# Shaping a nanobody against a helix-turn-helix protein

The target is a helix-turn-helix domain-containing protein from the FCB group of bacteria, possibly a single domain of it. The site is mostly helical, drawing on target residues 45–64 and 104–121.

Target sequence: MNHLEHPDSIDGIIKEVSAKNTHVLCREVMSITDTMDVLRAKWNVEILTAIICGQTRFKDILAVVKGISENVLSDRLRQLADDRLIDKQECYGYPPRVEYRLTEHGKQLYGIVYQMTEWGVEHRRIMLG

The binder is a 121-residue nanobody, numbered sequentially rather than by an antibody scheme.

Starting design: QVQLQESGGGLVQAGGSLRLSCAASRSISGILATNWYRQPPGMQRELVATIMLGDLINYADSVKGRFTISRDRARNTVYLQMNSLKPEDTGVYYCNARIYRLGSGTIDEYWGQGTQVTVSS

Computed backbone of the complex, before any changes:
Amino acid sequence: MNHLEHPDSIDGIIKEVSAKNTHVLCREVMSITDTMDVLRAKWNVEILTAIICGQTRFKDILAVVKGISENVLSDRLRQLADDRLIDKQECYGYPPRVEYRLTEHGKQLYGIVYQMTEWGVEHRRIMLG
Amino acid sequence: QVQLQESGGGLVQAGGSLRLSCAASRSISGILATNWYRQPPGMQRELVATIMLGDLINYADSVKGRFTISRDRARNTVYLQMNSLKPEDTGVYYCNARIYRLGSGTIDEYWGQGTQVTVSS
């Protein structure tokens, strides 16, 4: 679904009370699409899973997310930070290091992923049994 | 309140094996990861192995190929099989669970008391 900020087709449609309800419904559909864009992007879920599970260093995330290259992981981490789903923390210490952590926004999104995972595990059990 | 209890530590000669257990007091929903950390004498606590949601597993470089983490959901227990032990593996081993609280969206952490592993040369 596209990112329509101009609801000139569906949102502008008719049915006086329905037009108001149509605007709300279209906005909700666009919001689901925004969520799915994040979840559907290759490796985003795997990266977020690694971080929330405690893999806070670049090398550890790279080790867990199979098949991702260093360049792609670097780009994805930057994009996730730009989307305010993770923070990059530069830790003074001996030796100095960089850690990645989920933001509160990222933790809320991961609640959805967690529920999807639980459902998927049960679904697989049902399909195999 | 959930409690984690480690067991299986002890004294072992280099080249030997130990299996650590981390038992939860009850079934826990919302587990993101169960981790094994260790604290060598005079050093910081370090992550050794993790088993995550979806059965994703990661190991510290220093233990890869020698340690195996596994989970028995029926017993609410996570194991760390430690083979080919070295004196450098000596330390207190801690079990840690990270739990996602769906309602609040927060992550709680629970720690065990630790179990001593001593590897003599």

All structures are computed, and every change in binding is a model's judgement of the interface rather than a measurement. Each step alters the current lead, which at first is the starting design.

## CDR2 and the CDR3 loop

Problem: What does G54L/L102P do to the starting design?

Solution: The predicted effect is strongly positive, and this becomes the current lead. Binder G54 has no stable contact, whereas leucine packs against target E46 and T49. P102 rests on target Y114 instead of Q115. Binder L53 and L56 gain packing, although G30 loses a hydrogen bond and L32 a contact. Broader CDR2 packing may help, but neither substitution can be credited alone.

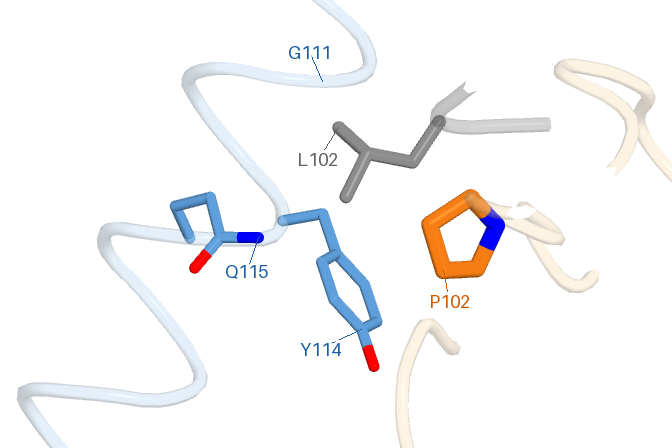
L102P near target G111, Y114 and Q115, with the old side chain gray, the new one orange and target residues blue. Only one of the repeated predictions is pictured each time, with dashes for its possible hydrogen bonds; the text counts only contacts that most of the models share.

Problem: What happens with L54V?

Solution: The predicted effect is negative, so leucine stays. Valine still reaches target E46 and T49, but neighbouring contacts rearrange: binder L53 trades target C53 for T117, and N58 loses a hydrogen bond to target D60. The shorter, β-branched side chain may seat the loop differently.

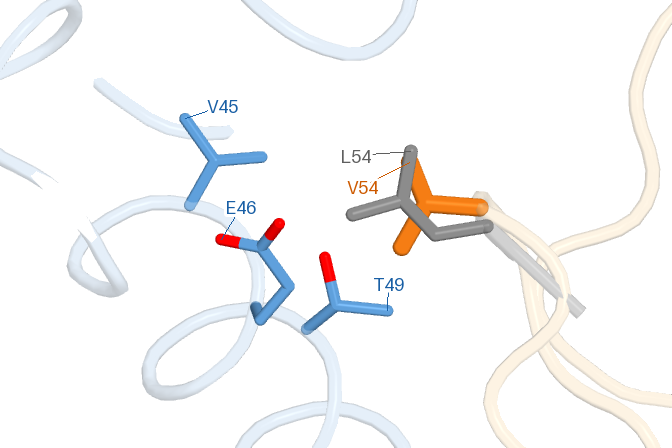
L54V beside target V45, E46 and T49.

Problem: How does M52S fare?

Solution: It has a strongly negative predicted effect and is dropped. Binder M52 lies across target C53, Q55 and V64, while the serine variant yields no reliable model of the complex. A small polar side chain probably cannot replace methionine's long, flexible, nonpolar one.

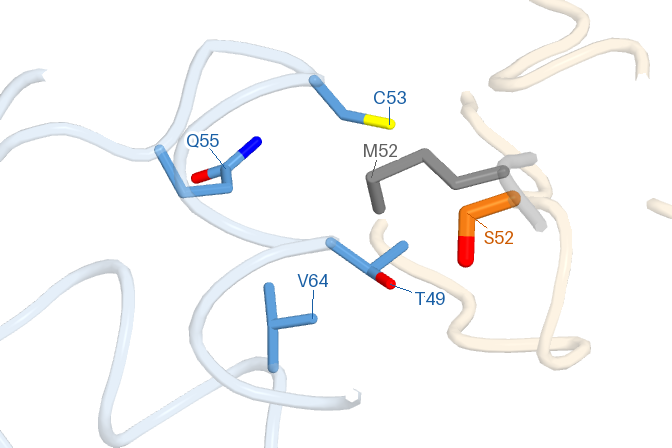
M52S with target T49, C53, Q55 and V64.

Problem: What follows from I57K/G105L?

Solution: The predicted effect is positive, and both substitutions enter the current lead. Binder position 57 only grazes target V64, before and after. L105 packs against target K107 and Q108, presumably on their carbon stems, where glycine makes no lasting contact. In CDR1, S29 reaches target V121 and the G30 backbone hydrogen-bonds to target Y114 and E118, while CDR2 sheds some packing. The gain belongs to the pair.

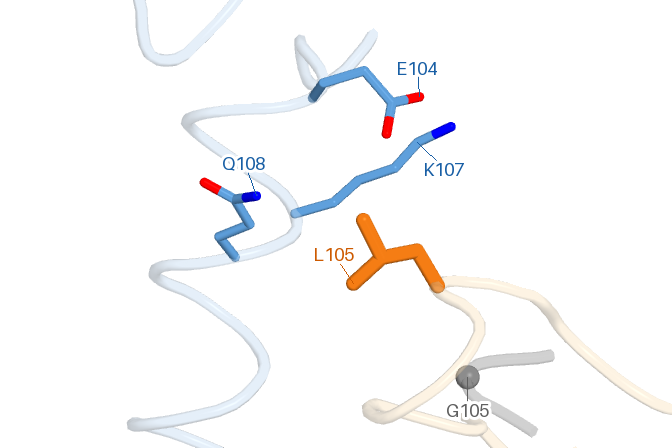
G105L near target E104, K107 and Q108.

## The surface around target Y110 and Y114

Problem: What is the result of I99L/Y100K?

Solution: Strongly negative is the predicted effect, and the pair is discarded. The model cannot place this variant with confidence. Binder I99 only brushes target Y114, but Y100 packs against target I52, Y110 and Y114 and hydrogen-bonds to the K107 backbone. Swapping that ring for a charged chain is the likelier cause, though it is not isolated.

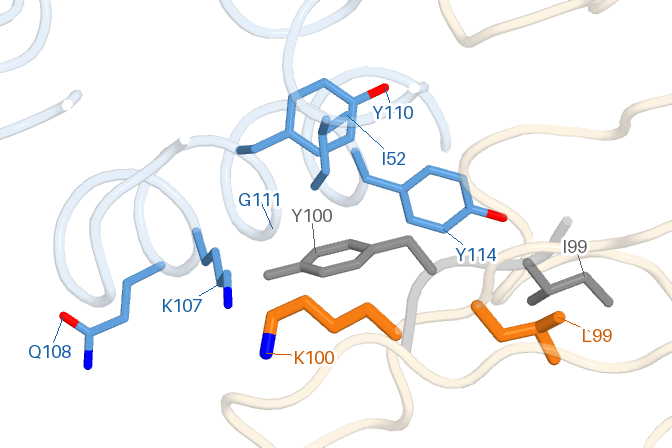
I99L/Y100K with target I52, K107, Y110 and Y114.

Problem: How does the current lead respond to L54G/L105N?

Solution: The predicted effect is neutral, and the lead is unchanged. Both leucines' packing goes: binder 54 leaves target V45 and E46, and N105 merely skims target K107, Q108 and Y110. The nanobody shifts, however, bringing L53 onto target T49 and C53 and N58 into a hydrogen bond with target D60. These contacts may compensate.

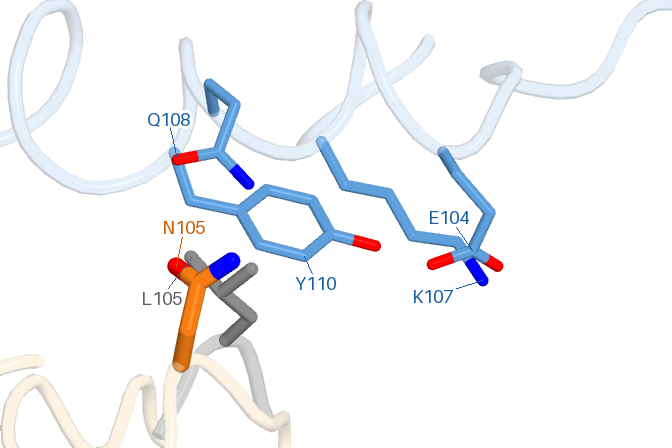
L105N near target E104, K107, Q108 and Y110.

Problem: What does Y100F do?

Solution: Its predicted effect is negligible, and tyrosine is retained. Phenylalanine cannot hydrogen-bond to the target K107 backbone, but it keeps the packing on target I52, Y110 and Y114 and adds G111. This suggests that the ring matters more than the hydroxyl.

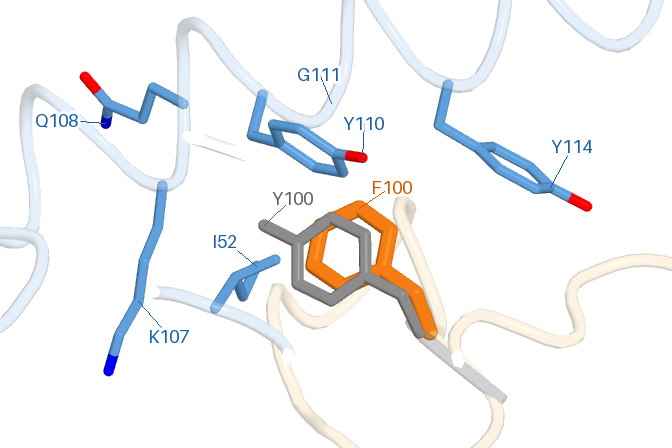
Y100F among target I52, K107, Y110, G111 and Y114.

Problem: What comes of M52F/Y100W?

Solution: The predicted effect is strongly negative, so neither is kept. No dependable pose emerges to show what replaces the packing of binder M52 and Y100. Phenylalanine is stiffer than methionine and tryptophan is larger than tyrosine, so either or both may fit poorly.

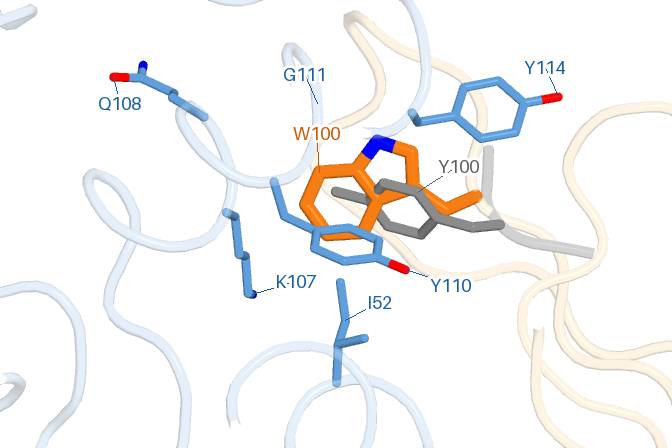
Y100W with target I52, K107, Y110, G111 and Y114.

## CDR1, CDR3 and their neighbours

Problem: How does I31V/I107P compare with the current lead?

Solution: The pair has a negative predicted effect and is set aside. Binder 31 remains at the fringe of target Y114. P107 packs on target Y110, where isoleucine only grazes target I52. Meanwhile binder S29, G30 and L32 lose contacts with target V121, E118 and C53, respectively, which may outweigh the new packing.

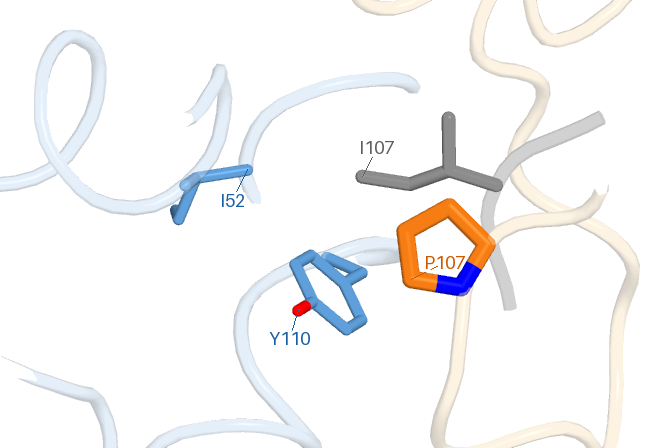
I107P near target I52 and Y110.

Problem: What about L105E/I107Y?

Solution: The predicted effect is negative, leaving the lead as it is. Glutamate might be expected to pair with target K107, yet it makes only glancing contact with K107 and Q108, where leucine packs. Binder Y107 finds no steady partner. Binder L32 and Y100 also come off target Y110, and Y100 loses its hydrogen bond, so the cost may extend beyond the substituted positions.

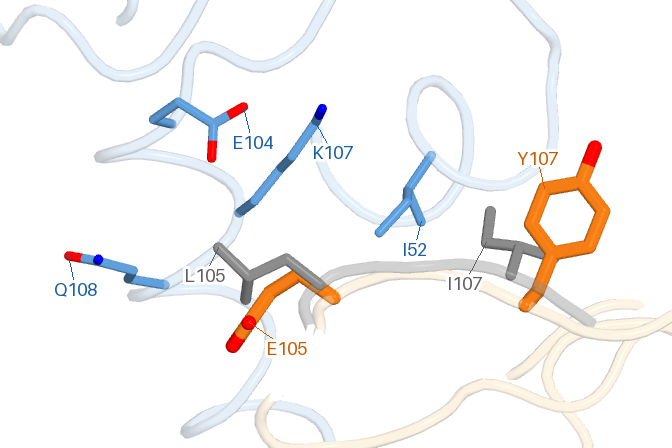
L105E/I107Y with target I52, E104, K107 and Q108.

Problem: What happens with I99Y?

Solution: Here the predicted effect is positive, and Y99 joins the current lead. Its own contacts do not explain this, since it stays as marginal to target Y114 as isoleucine. Binder L32 gains packing on target Y114 and P102 on target Q115, while G30 loses its bond to target E118. The tyrosine may act indirectly, by positioning the loops.

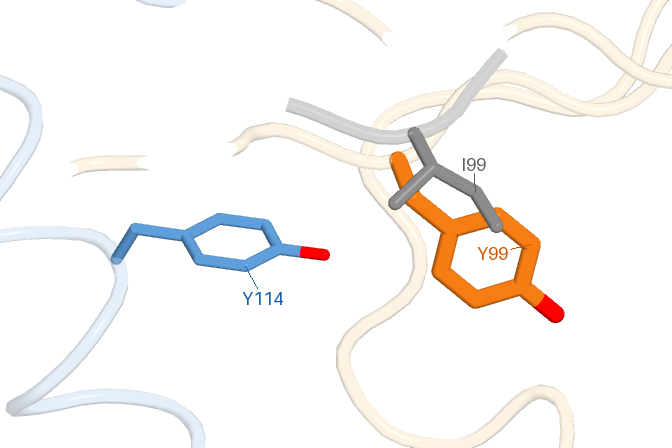
I99Y beside target Y114.

## Across the two target patches

Problem: What does L56R/K57M bring?

Solution: The predicted effect is strongly negative, and the pair is rejected. Binder L56 packs against target E46, T49 and V64, whereas arginine hydrogen-bonds to the V64 backbone. M57 makes no stable contact. The nanobody moves, gaining contacts around target C53 but losing those of binder L32 with C53, M52 with Q55 and L53 with T117. A hydrogen bond may be a poor exchange for leucine's packing.

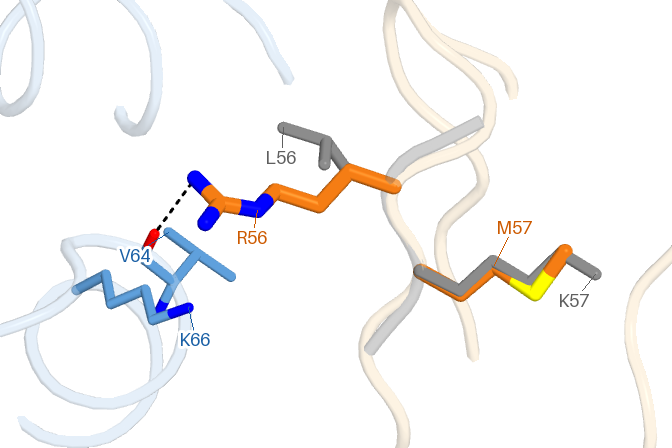
L56R/K57M near target V64 and K66, with the old binder laid onto the new pose.

Problem: What is the outcome of L54G/Y100F?

Solution: A negative predicted effect leaves the current lead in place. Binder F100 keeps the ring contacts but not the hydrogen bond, and G54 gives up target V45 and E46, with nothing gained elsewhere. Y100F alone is neutral on the previous lead, which points toward L54G. Yet L54G is tolerated alongside L105N, where the pose shifts, so its cost seems to depend on context.

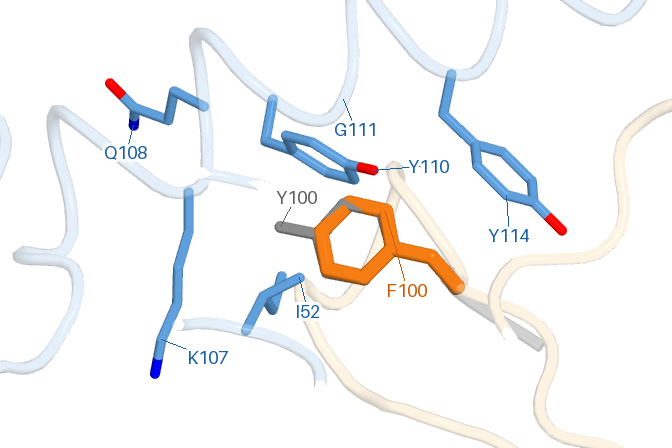
Y100F among target I52, K107, Y110, G111 and Y114.

Problem: How does G30A/L32I fare?

Solution: The predicted effect is negative, so G30 and L32 remain. Alanine loses glycine's backbone hydrogen bond to target Y114. Binder I32 keeps target C53 and Y114 but trades Y110 for I52. Binder Y100 and P102 also lose packing, suggesting that CDR1 helps seat CDR3.

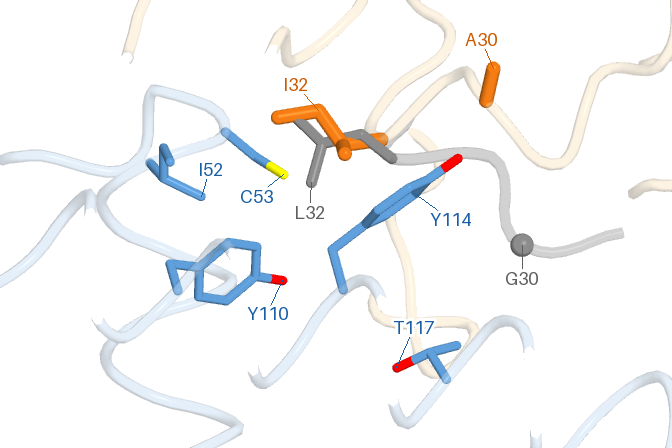
G30A/L32I with target I52, C53, Y110, Y114 and T117.

Problem: What results from A33I/Y100W?

Solution: Its predicted effect is strongly negative, and it is not adopted. Binder I33 packs on target C53, which alanine scarcely reaches. W100 packs on target I52, K107 and G111 but loses Y110, Y114 and the hydrogen bond. Both tryptophan variants fare badly, hinting that the larger ring is a poor fit, though it is never tried alone.

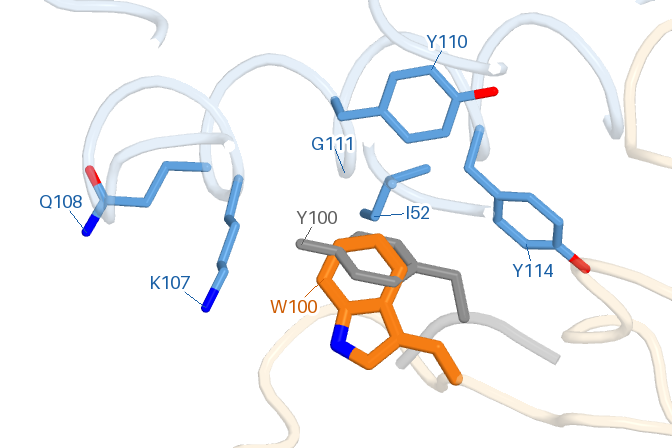
Y100W with target I52, K107, Y110, G111 and Y114.

## What this target wants

The best design carries G54L/I57K/I99Y/L102P/G105L. Its interface is confidently modelled, and its predicted binding is far better than that of the starting design.

Final design: QVQLQESGGGLVQAGGSLRLSCAASRSISGILATNWYRQPPGMQRELVATIMLLDLKNYADSVKGRFTISRDRARNTVYLQMNSLKPEDTGVYYCNARYYRPGSLTIDEYWGQGTQVTVSS

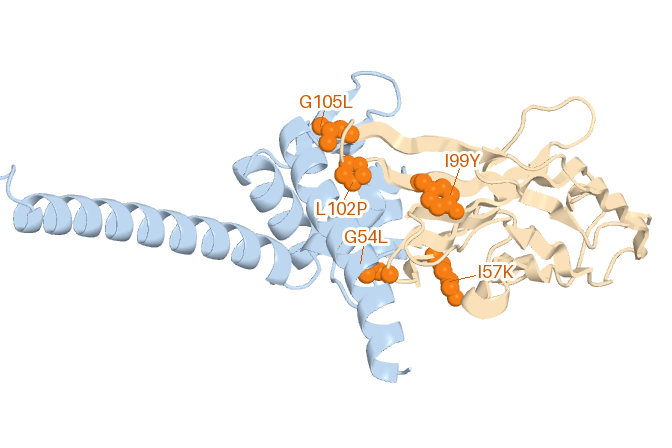
The final complex, with the target pale blue, the binder pale orange and side chains that differ from the start as orange spheres.

The predictions favor mostly nonpolar packing on two patches. On the first, CDR2 places methionine at 52 across target C53, Q55 and V64, with N58 hydrogen-bonding to Q55. Leucines at 54 and 56 cover target V45, E46, T49 and V64.

On the second, they favor tyrosine or phenylalanine at binder 100, against target I52, Y110, G111 and Y114. Around it, G30 offers a backbone hydrogen bond, L32 bridges the patches, and P102 and L105 pack along the target helix, though L105 appears replaceable in some contexts. Tyrosine is preferred to isoleucine at binder 99, despite little direct contact.

The predictions disfavor serine at binder 52 and valine at 54. With less certainty, because these come in pairs, they also argue against charges at 56, 100 and 105, and against bulkier rings in place of M52 or Y100.